Tuning an antibody against a PilZ domain protein

The target is a PilZ domain-containing protein from Acidobacteriota, and the sequence used may be just one domain of it. The binder is an antibody Fv, made of the variable domains of a heavy chain (HC) and a light chain (LC).

Target sequence: MTMQSPANTRRWPRYPVNLPVSILLCDGPKEKHVSGLGIEISEGGMSLYAGIPLQPGDLTEIEFSQPHHARITAVVRNRTGYWFGLEFISRLLS

Starting antibody: VH: DVQLQQSGAELVRPGASVKLSCKASGYNFKNYYTHWVKQTPVHGLEWIGAIFPAIDDTAYSQKFKGKATKTADKSSSTAYMELRSLTSEDSAVYYCTITNMKDPRLKYWGQGTLVTVSS VL: DIVMTQSPKSMSMSVGERVTLSCKASENVYNYLSWYQQKPEQSPKLLIYGASNRNTGVPDRFTGSGSATDFTLTLSSVQAEDLADYYCGQTDQFPFTFGAGTKLELK

In silico complex, binder last:
């Protein structure tokens, strides 16, 4: 009797985290995964630290396992040094 | 003021290990990357890796995986790097340096530690 | 890994001369390019960051320029205390990589 939000939709409260992430870097046909640290997460986005060459407007894929395993496409909205603000293109789903 | 005080020179035998230290003061140690850089006349300045002490997160140059192990002690604000299975190729000056998470400048450097591996 | 190529390898000049050092990156590093000065027995000292910004206390005769892959350090009038090795390095991404250096000598 669930007539409300879809059961598969995830909604994360907005809060600080210490979340290891894997960040996809694409250079043409080459892909590699680089480690980073998620420091804040919400339904619509994440901020993280990493030594990666992404710039505002770039797309990436972020993978993490807490609280559930997730793999989500994001666009970089801001960069300051090694801090990155990301917007999820699809909402955070399983 | 920001200071990075490195441990003293090491004279070591091939095959041994050495553990270098970099003691930080004047900033919040856990909120900075600490980087290690090797300098030799042949290869110049080579980045070895970084550690982010807040969660013990590390990154390594591919060349130094298996050679170097980095750790940090937040209570003493000290970063460590262990070099194992030493050879003459490991003779170098080793620096620690830092970056703020939002500031990509390598402004502050330790004084360097000379490691000499005698054959 | 991003390869940083510096030229020339060394340069002899007289006090007061204008000096231009080149640094080229094998990939776009945007403006995440720094220049360092190193004297014998000393750690590298940051001169220029963000391709063109002088670090605190660096004299106006040092000017950084360029972006993306091609960068230049210019000394408008070399002084005796400027004799040193000069390195460029990128901090856009790990691993950080550095040029082989340019040695500046007096004639």

The site on the target combines strand residues Leu37, Tyr49, Arg79, Thr80 and Trp83 with loop residues Asn18, Ala50 to Pro53, Gln55, Gly81 and Tyr82. Antibody residues carry HC or LC and are numbered sequentially along each chain, not by an antibody scheme; residues without a prefix belong to the target.

All structures and binding effects here are computed estimates that experiments would have to confirm. Each candidate is made from, and compared with, the template: the best design so far, initially the starting antibody.

1. In which direction do HC K102R and LC Y32F together push predicted binding? Downward. In CDR-H3, HC Arg102 rests against Thr80 and Trp83 as the lysine does, and HC Pro104 gains a contact with Gly81. In CDR-L1, LC Phe32 still lies against Arg79 but lacks the hydroxyl for tyrosine's hydrogen bond to it. That loss is a plausible cause, though the pairing prevents a firm assignment.

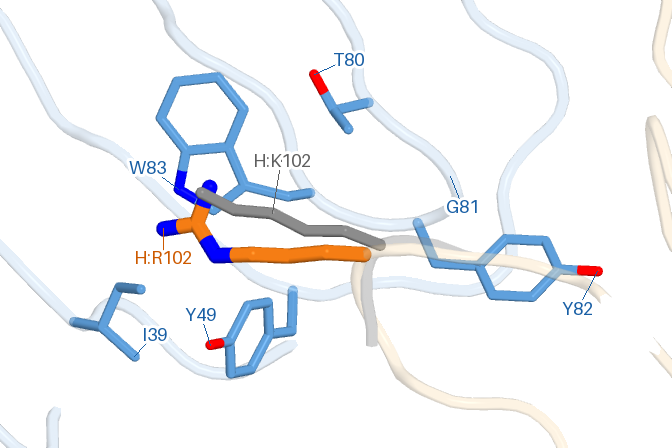
HC K102R near the target's Thr80 and Trp83, with the old side chain gray, the new one orange and target residues blue. Here and below, any dashes link polar atoms that lie close in one sampled model; the text goes by what most predictions agree on, which may be fewer bonds.

2. True or false: compared with the template, HC K102R with LC D92N changes predicted binding very little. False; it improves. HC Arg102 again keeps Thr80 and Trp83. In CDR-L3, LC Asn92 trades aspartate's salt bridge to Arg79 for a neutral hydrogen bond and preserves the backbone one. Arg79 thus seems content with an uncharged polar partner. Neither mutation can claim the gain alone, and both enter the template.

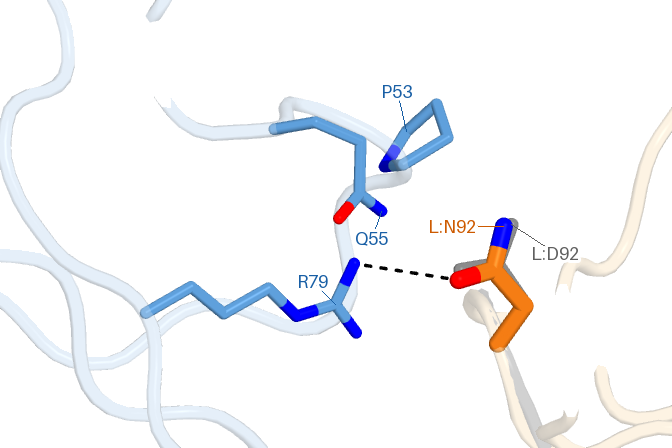
LC D92N with the target's Pro53, Gln55 and Arg79.

3. Is the LC Y32H variant predicted to bind less well than the template? Yes, far less well. LC Tyr32 both lies against Arg79 and hydrogen-bonds to it. With histidine, no reliable bound arrangement emerges, so there are no new contacts to read. The smaller ring may be unable to supply tyrosine's combination of surface and reach.

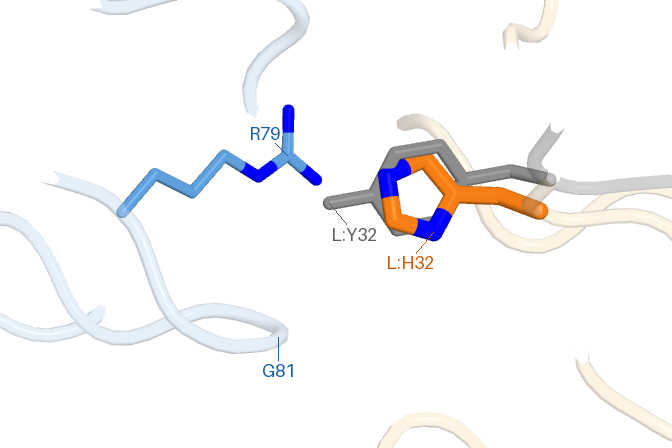
LC Y32H beside the target's Arg79 and Gly81.

4. Does the version with HC D57Y and LC F96M have improved predicted binding? No, it is on a par with the template. In CDR-H2, HC Asp57 has no lasting target contact, whereas tyrosine reaches Ser35 and Gly36 and hydrogen-bonds to the Ser35 backbone. LC Met96 takes over phenylalanine's contact with Tyr82, which LC Phe94 now touches too. Extra contacts need not bring a net gain, and the template stays.

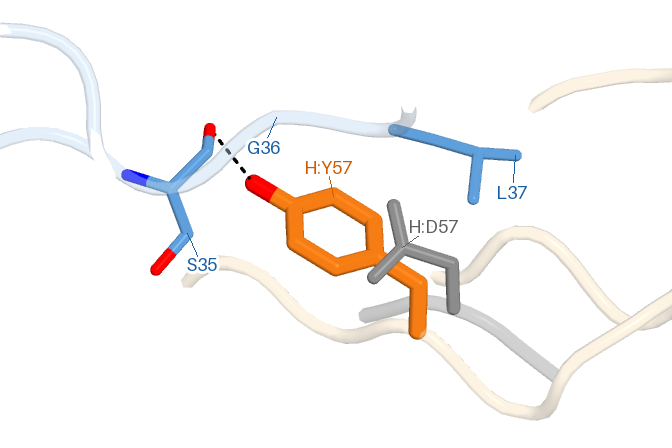
HC D57Y with the target's Ser35, Gly36 and Leu37.

5. Which way do HC N100D and LC T91N move predicted binding? Nowhere; it stays about level. HC residue 100 only grazes Tyr82, whether neutral or charged. LC residue 91 hydrogen-bonds to Tyr82 through its backbone, which asparagine does just as threonine does. The preserved contacts fit the result, and neither mutation is kept.

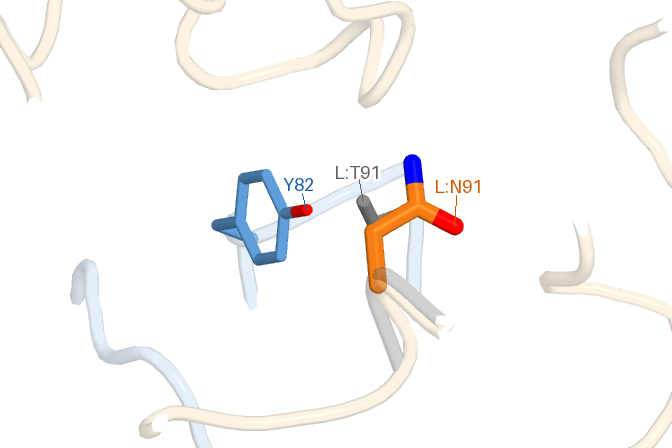
LC T91N next to the target's Tyr82.

6. True or false: HC R102G makes little difference to predicted binding. False; it deteriorates sharply. HC Arg102 lays its long side chain against Thr80 and Trp83, and with glycine the complex has no dependable modelled structure. Glycine removes that surface and makes the backbone more flexible, either of which could unsettle CDR-H3.

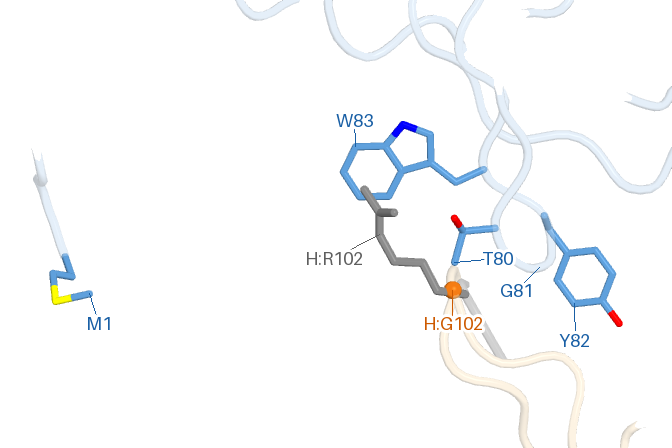
HC R102G near the target's Thr80, Gly81, Tyr82 and Trp83.

7. Is LC Q93K expected to bind less well than the template? Yes, less well. Like the glutamine, LC Lys93 sits against Ile52 and Pro53. It adds a salt bridge to the target's Asp27 but also brings its positive charge near the target's Lys32. Repulsion, along with the cost of drawing a charge away from water, may outweigh the new pairing.

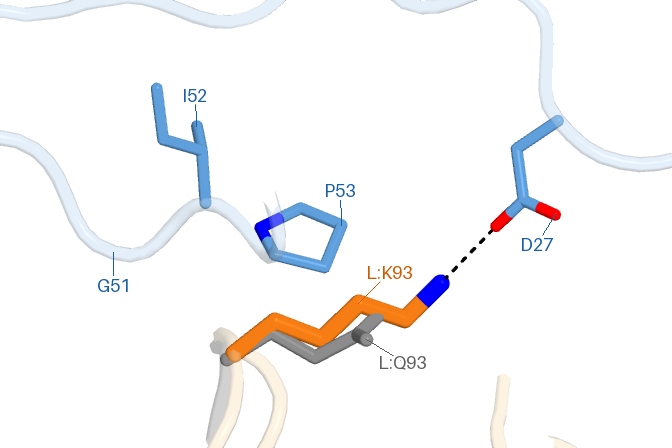
LC Q93K among the target's Asp27, Ile52 and Pro53.

8. Could you tell whether HC I55V improves on the template's predicted binding? Yes, binding improves in the model. This CDR-H2 position touches Asn18 and Leu37 with either side chain. Valine keeps isoleucine's branched, nonpolar character with one carbon fewer and may fit more comfortably, though the unchanged contacts do not establish why. HC Val55 joins the template.

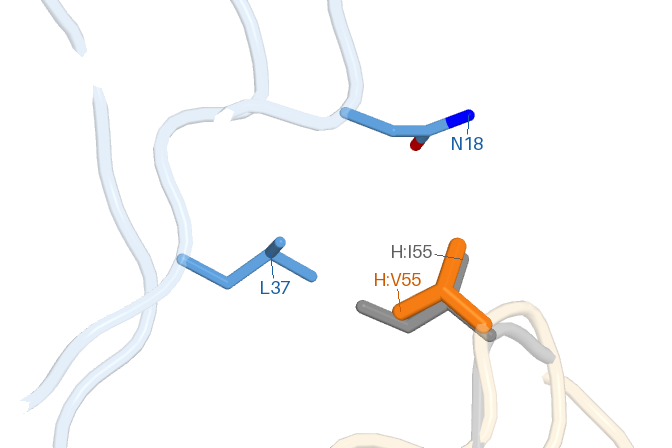
HC I55V against the target's Asn18 and Leu37.

9. In which direction do HC T99N and HC P104L push predicted binding? Steeply downward. In the template, both of these CDR-H3 residues press against Tyr82; the candidate yields no trustworthy placement on the target. Losing proline's rigidity could reshape the loop, and asparagine could be a poorer neighbor for the aromatic ring, but the two effects cannot be separated.

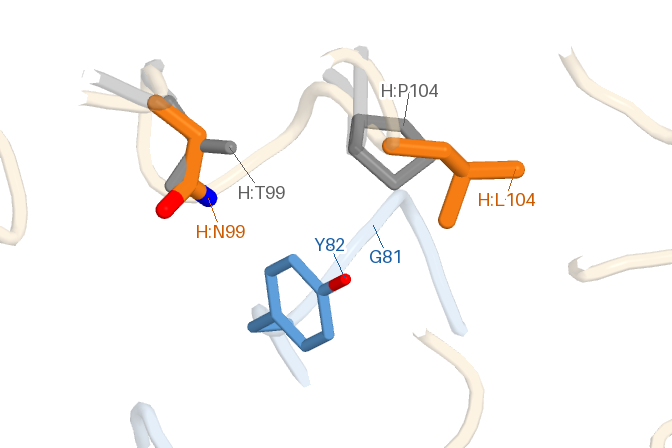
HC T99N and HC P104L by the target's Gly81 and Tyr82.

10. True or false: HC K30T leaves predicted binding nearly unchanged. False; it improves. Neither lysine nor threonine at this CDR-H1 position holds a contact with the target, so the interface offers no direct explanation. Removing a positive charge or altering the loop's preferred shape might contribute. HC Thr30 is carried forward in the template.

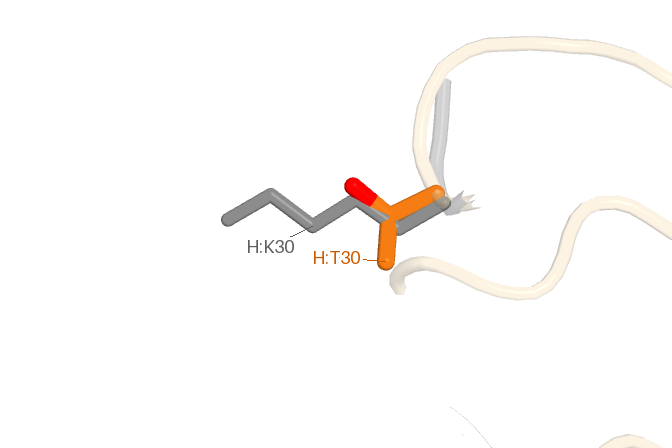
HC K30T, with no target residue close enough to be drawn.

11. Does the HC Y33F variant bind less well than the template in the model? Yes, much less well. This CDR-H1 ring meets Tyr82 both before and after, and only a hydroxyl is removed. The contacts do not account for so large a predicted drop. The hydroxyl may support nearby antibody loops or suit a partly polar pocket.

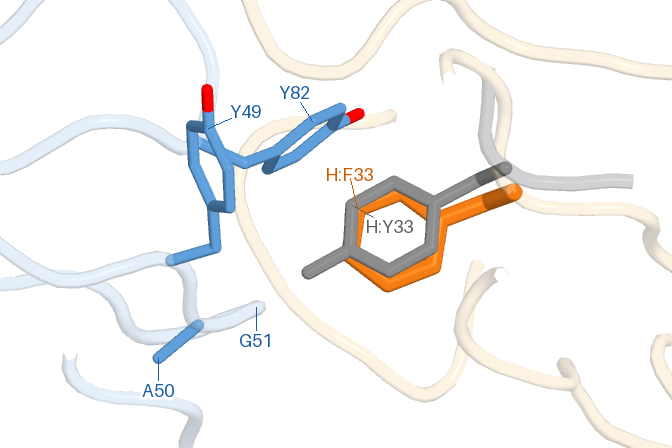
HC Y33F with the target's Tyr49, Ala50, Gly51 and Tyr82.

12. Does combining HC Y33F with HC N100D improve predicted binding over the template? No, it declines greatly. HC Phe33 still meets Tyr82, and HC Asp100 brushes it as lightly as asparagine does. Since HC Y33F alone gives a large decline, it is the likely cause here, with no evident rescue from the added negative charge.

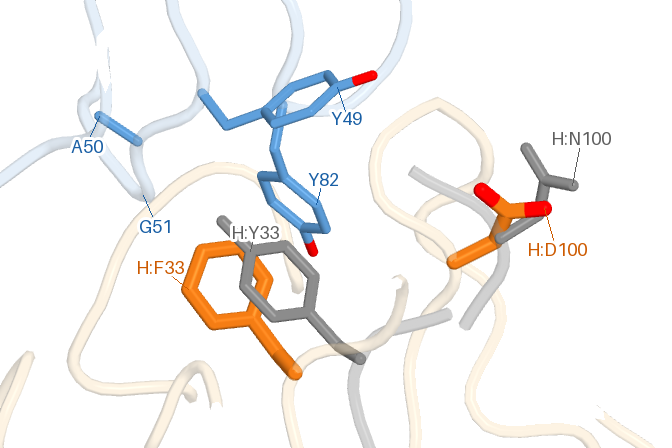
HC Y33F and HC N100D near the target's Tyr49 and Tyr82.

13. Where does LC T91Q take predicted binding? Far downward. The backbone hydrogen bond to Tyr82 survives, and LC Phe94 gains a contact with that ring, so no lost contact explains the result. Asparagine is tolerated here in candidate 5, alongside another mutation, which suggests that glutamine's extra length may crowd the space.

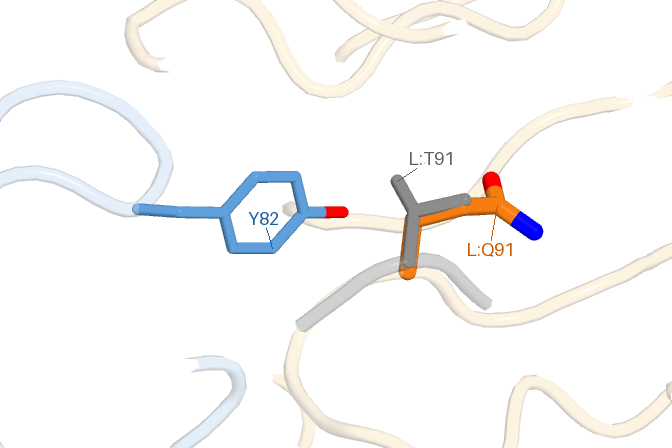
LC T91Q beside the target's Tyr82.

14. True or false: HC N31I has little effect on predicted binding. False; it deteriorates greatly. Neither side chain maintains a target contact from this CDR-H1 position, leaving the cause unclear. Replacing a small polar residue with a branched hydrophobic one might disturb the loop that also carries HC Tyr33.

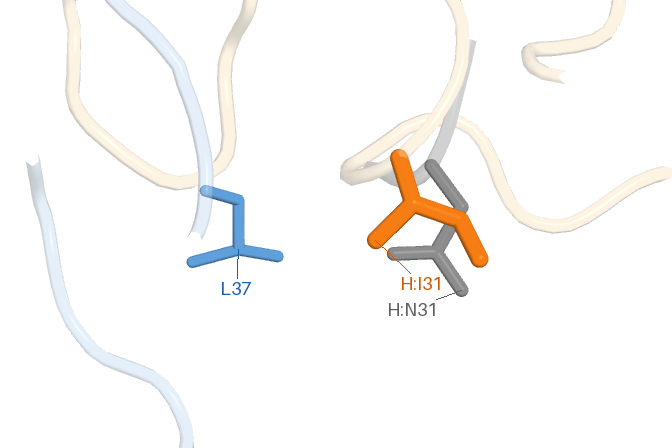
HC N31I near the target's Leu37, with the old binder laid onto the new pose.

15. Is the candidate with HC P104F and LC F96N predicted to bind less well than the template? Yes, far less well. HC Phe104 still touches Tyr82, while LC Asn96 replaces a ring contact with a hydrogen bond to it. LC Phe94 gains Tyr82 and LC Asn92 gains Pro53, but HC Thr99 loses Tyr82. Added bulk on one side and polarity on the other may distort this pocket; neither mutation is isolated.

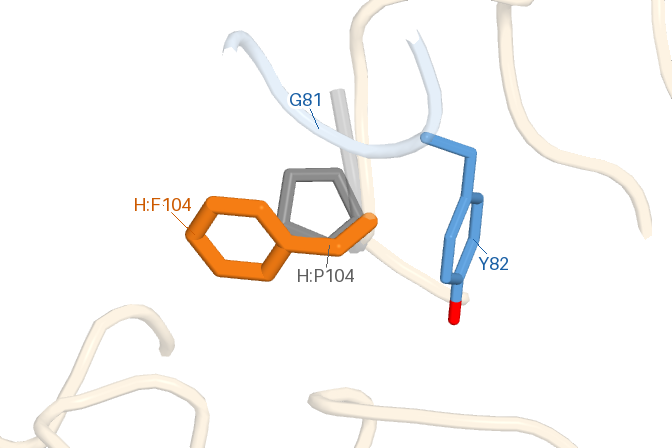
HC P104F next to the target's Gly81 and Tyr82.

16. Does the LC F96L version have better predicted binding than the template? No, the two are on a par. Leucine only skims Tyr82, where phenylalanine sits against it. Meanwhile LC Phe94 reaches Tyr82 and HC Pro104 reaches Gly81, perhaps compensating. As with methionine in candidate 4, a nonaromatic hydrophobic residue seems acceptable, but the template keeps phenylalanine.

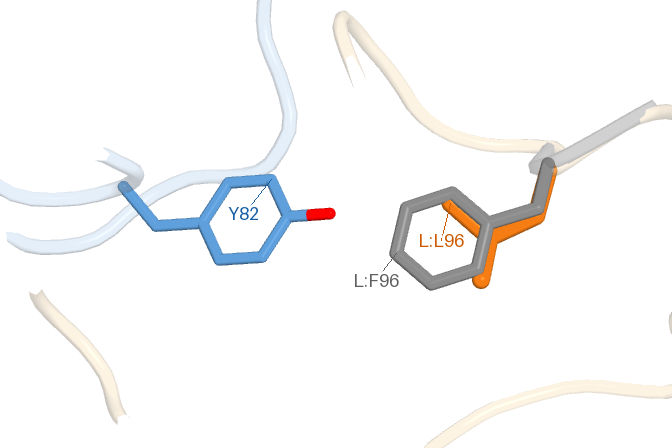
LC F96L beside the target's Tyr82.

17. In which direction do HC Y33F and HC R105H push predicted binding? Strongly downward. HC Phe33 retains the Tyr82 contact, and HC Pro104 picks up Gly81. Position 105 in CDR-H3 has no persistent target contact as arginine or histidine. The missing HC Tyr33 hydroxyl is again enough to account for the decline, so little can be concluded about HC His105.

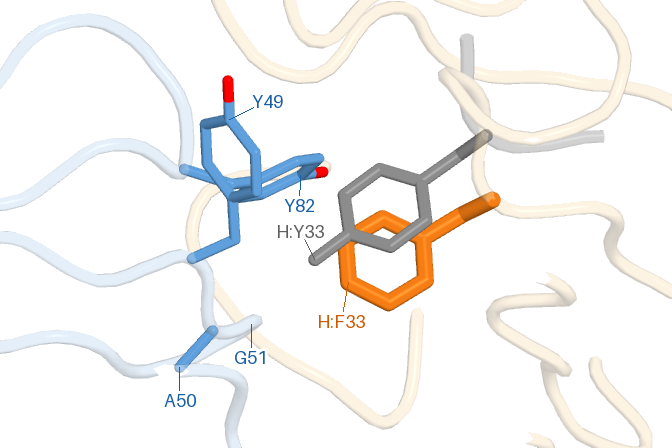
HC Y33F with the target's Tyr49, Gly51 and Tyr82.

18. True or false: HC D57L with HC R102T changes predicted binding very little. False; it deteriorates. HC Leu57 touches Gly36, whereas the template's aspartate just brushes Leu37. HC Thr102 keeps Thr80 but no longer reaches Trp83. That loss agrees with the glycine result in suggesting a need for length at HC position 102, though the leucine may also contribute.

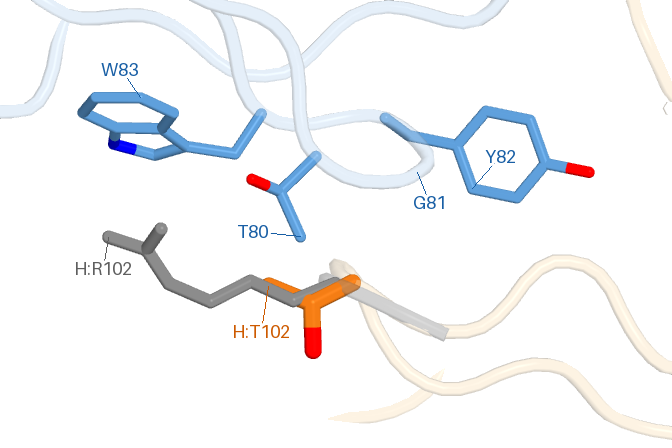
HC R102T near the target's Thr80 and Trp83.

The best design overall is candidate 10, carrying HC K30T, HC I55V, HC K102R and LC D92N. It is predicted to bind far better than the starting antibody, and its interface is modelled with confidence.

Final antibody: VH: DVQLQQSGAELVRPGASVKLSCKASGYNFTNYYTHWVKQTPVHGLEWIGAIFPAVDDTAYSQKFKGKATKTADKSSSTAYMELRSLTSEDSAVYYCTITNMRDPRLKYWGQGTLVTVSS VL: DIVMTQSPKSMSMSVGERVTLSCKASENVYNYLSWYQQKPEQSPKLLIYGASNRNTGVPDRFTGSGSATDFTLTLSSVQAEDLADYYCGQTNQFPFTFGAGTKLELK

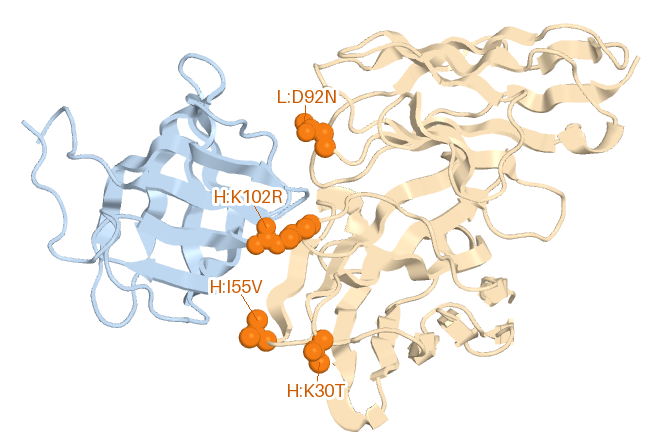
The whole final complex, with the target pale blue, the binder pale orange and side chains that differ from the start as orange spheres.

What does this target want from a binder? The predictions favor a close-fitting pocket around Tyr82: tyrosine at HC 33, the retained HC Thr99 and HC Pro104, a short side chain at LC 91 and a hydrophobic one at LC 96. At Arg79 they favor LC Tyr32, with its ring and hydroxyl, and accept neutral LC Asn92 in place of a salt bridge. Thr80 and Trp83 appear to suit a long side chain such as HC Arg102, Asn18 and Leu37 the compact HC Val55, and Ile52 and Pro53 the uncharged LC Gln93. Away from direct contact, the predictions favor HC Thr30 and HC Asn31.

Other parts of the interface are never mutated, so their preferences remain untested. HC Phe52 covers Leu37 and Tyr49, and LC Tyr30 meets Gln55. Backbone hydrogen bonds join HC Met101 to Tyr82 and Trp83, and LC Phe94 to Gly51.

The predictions argue against removing the HC Tyr33 hydroxyl, replacing LC Tyr32, shortening HC Arg102, or introducing LC Gln91, LC Lys93 or HC Ile31. Both candidates that replace HC Pro104 also fare poorly, though each carries a second mutation. Overall, the predictions favor small adjustments that preserve the existing fit over reaching for extra contacts.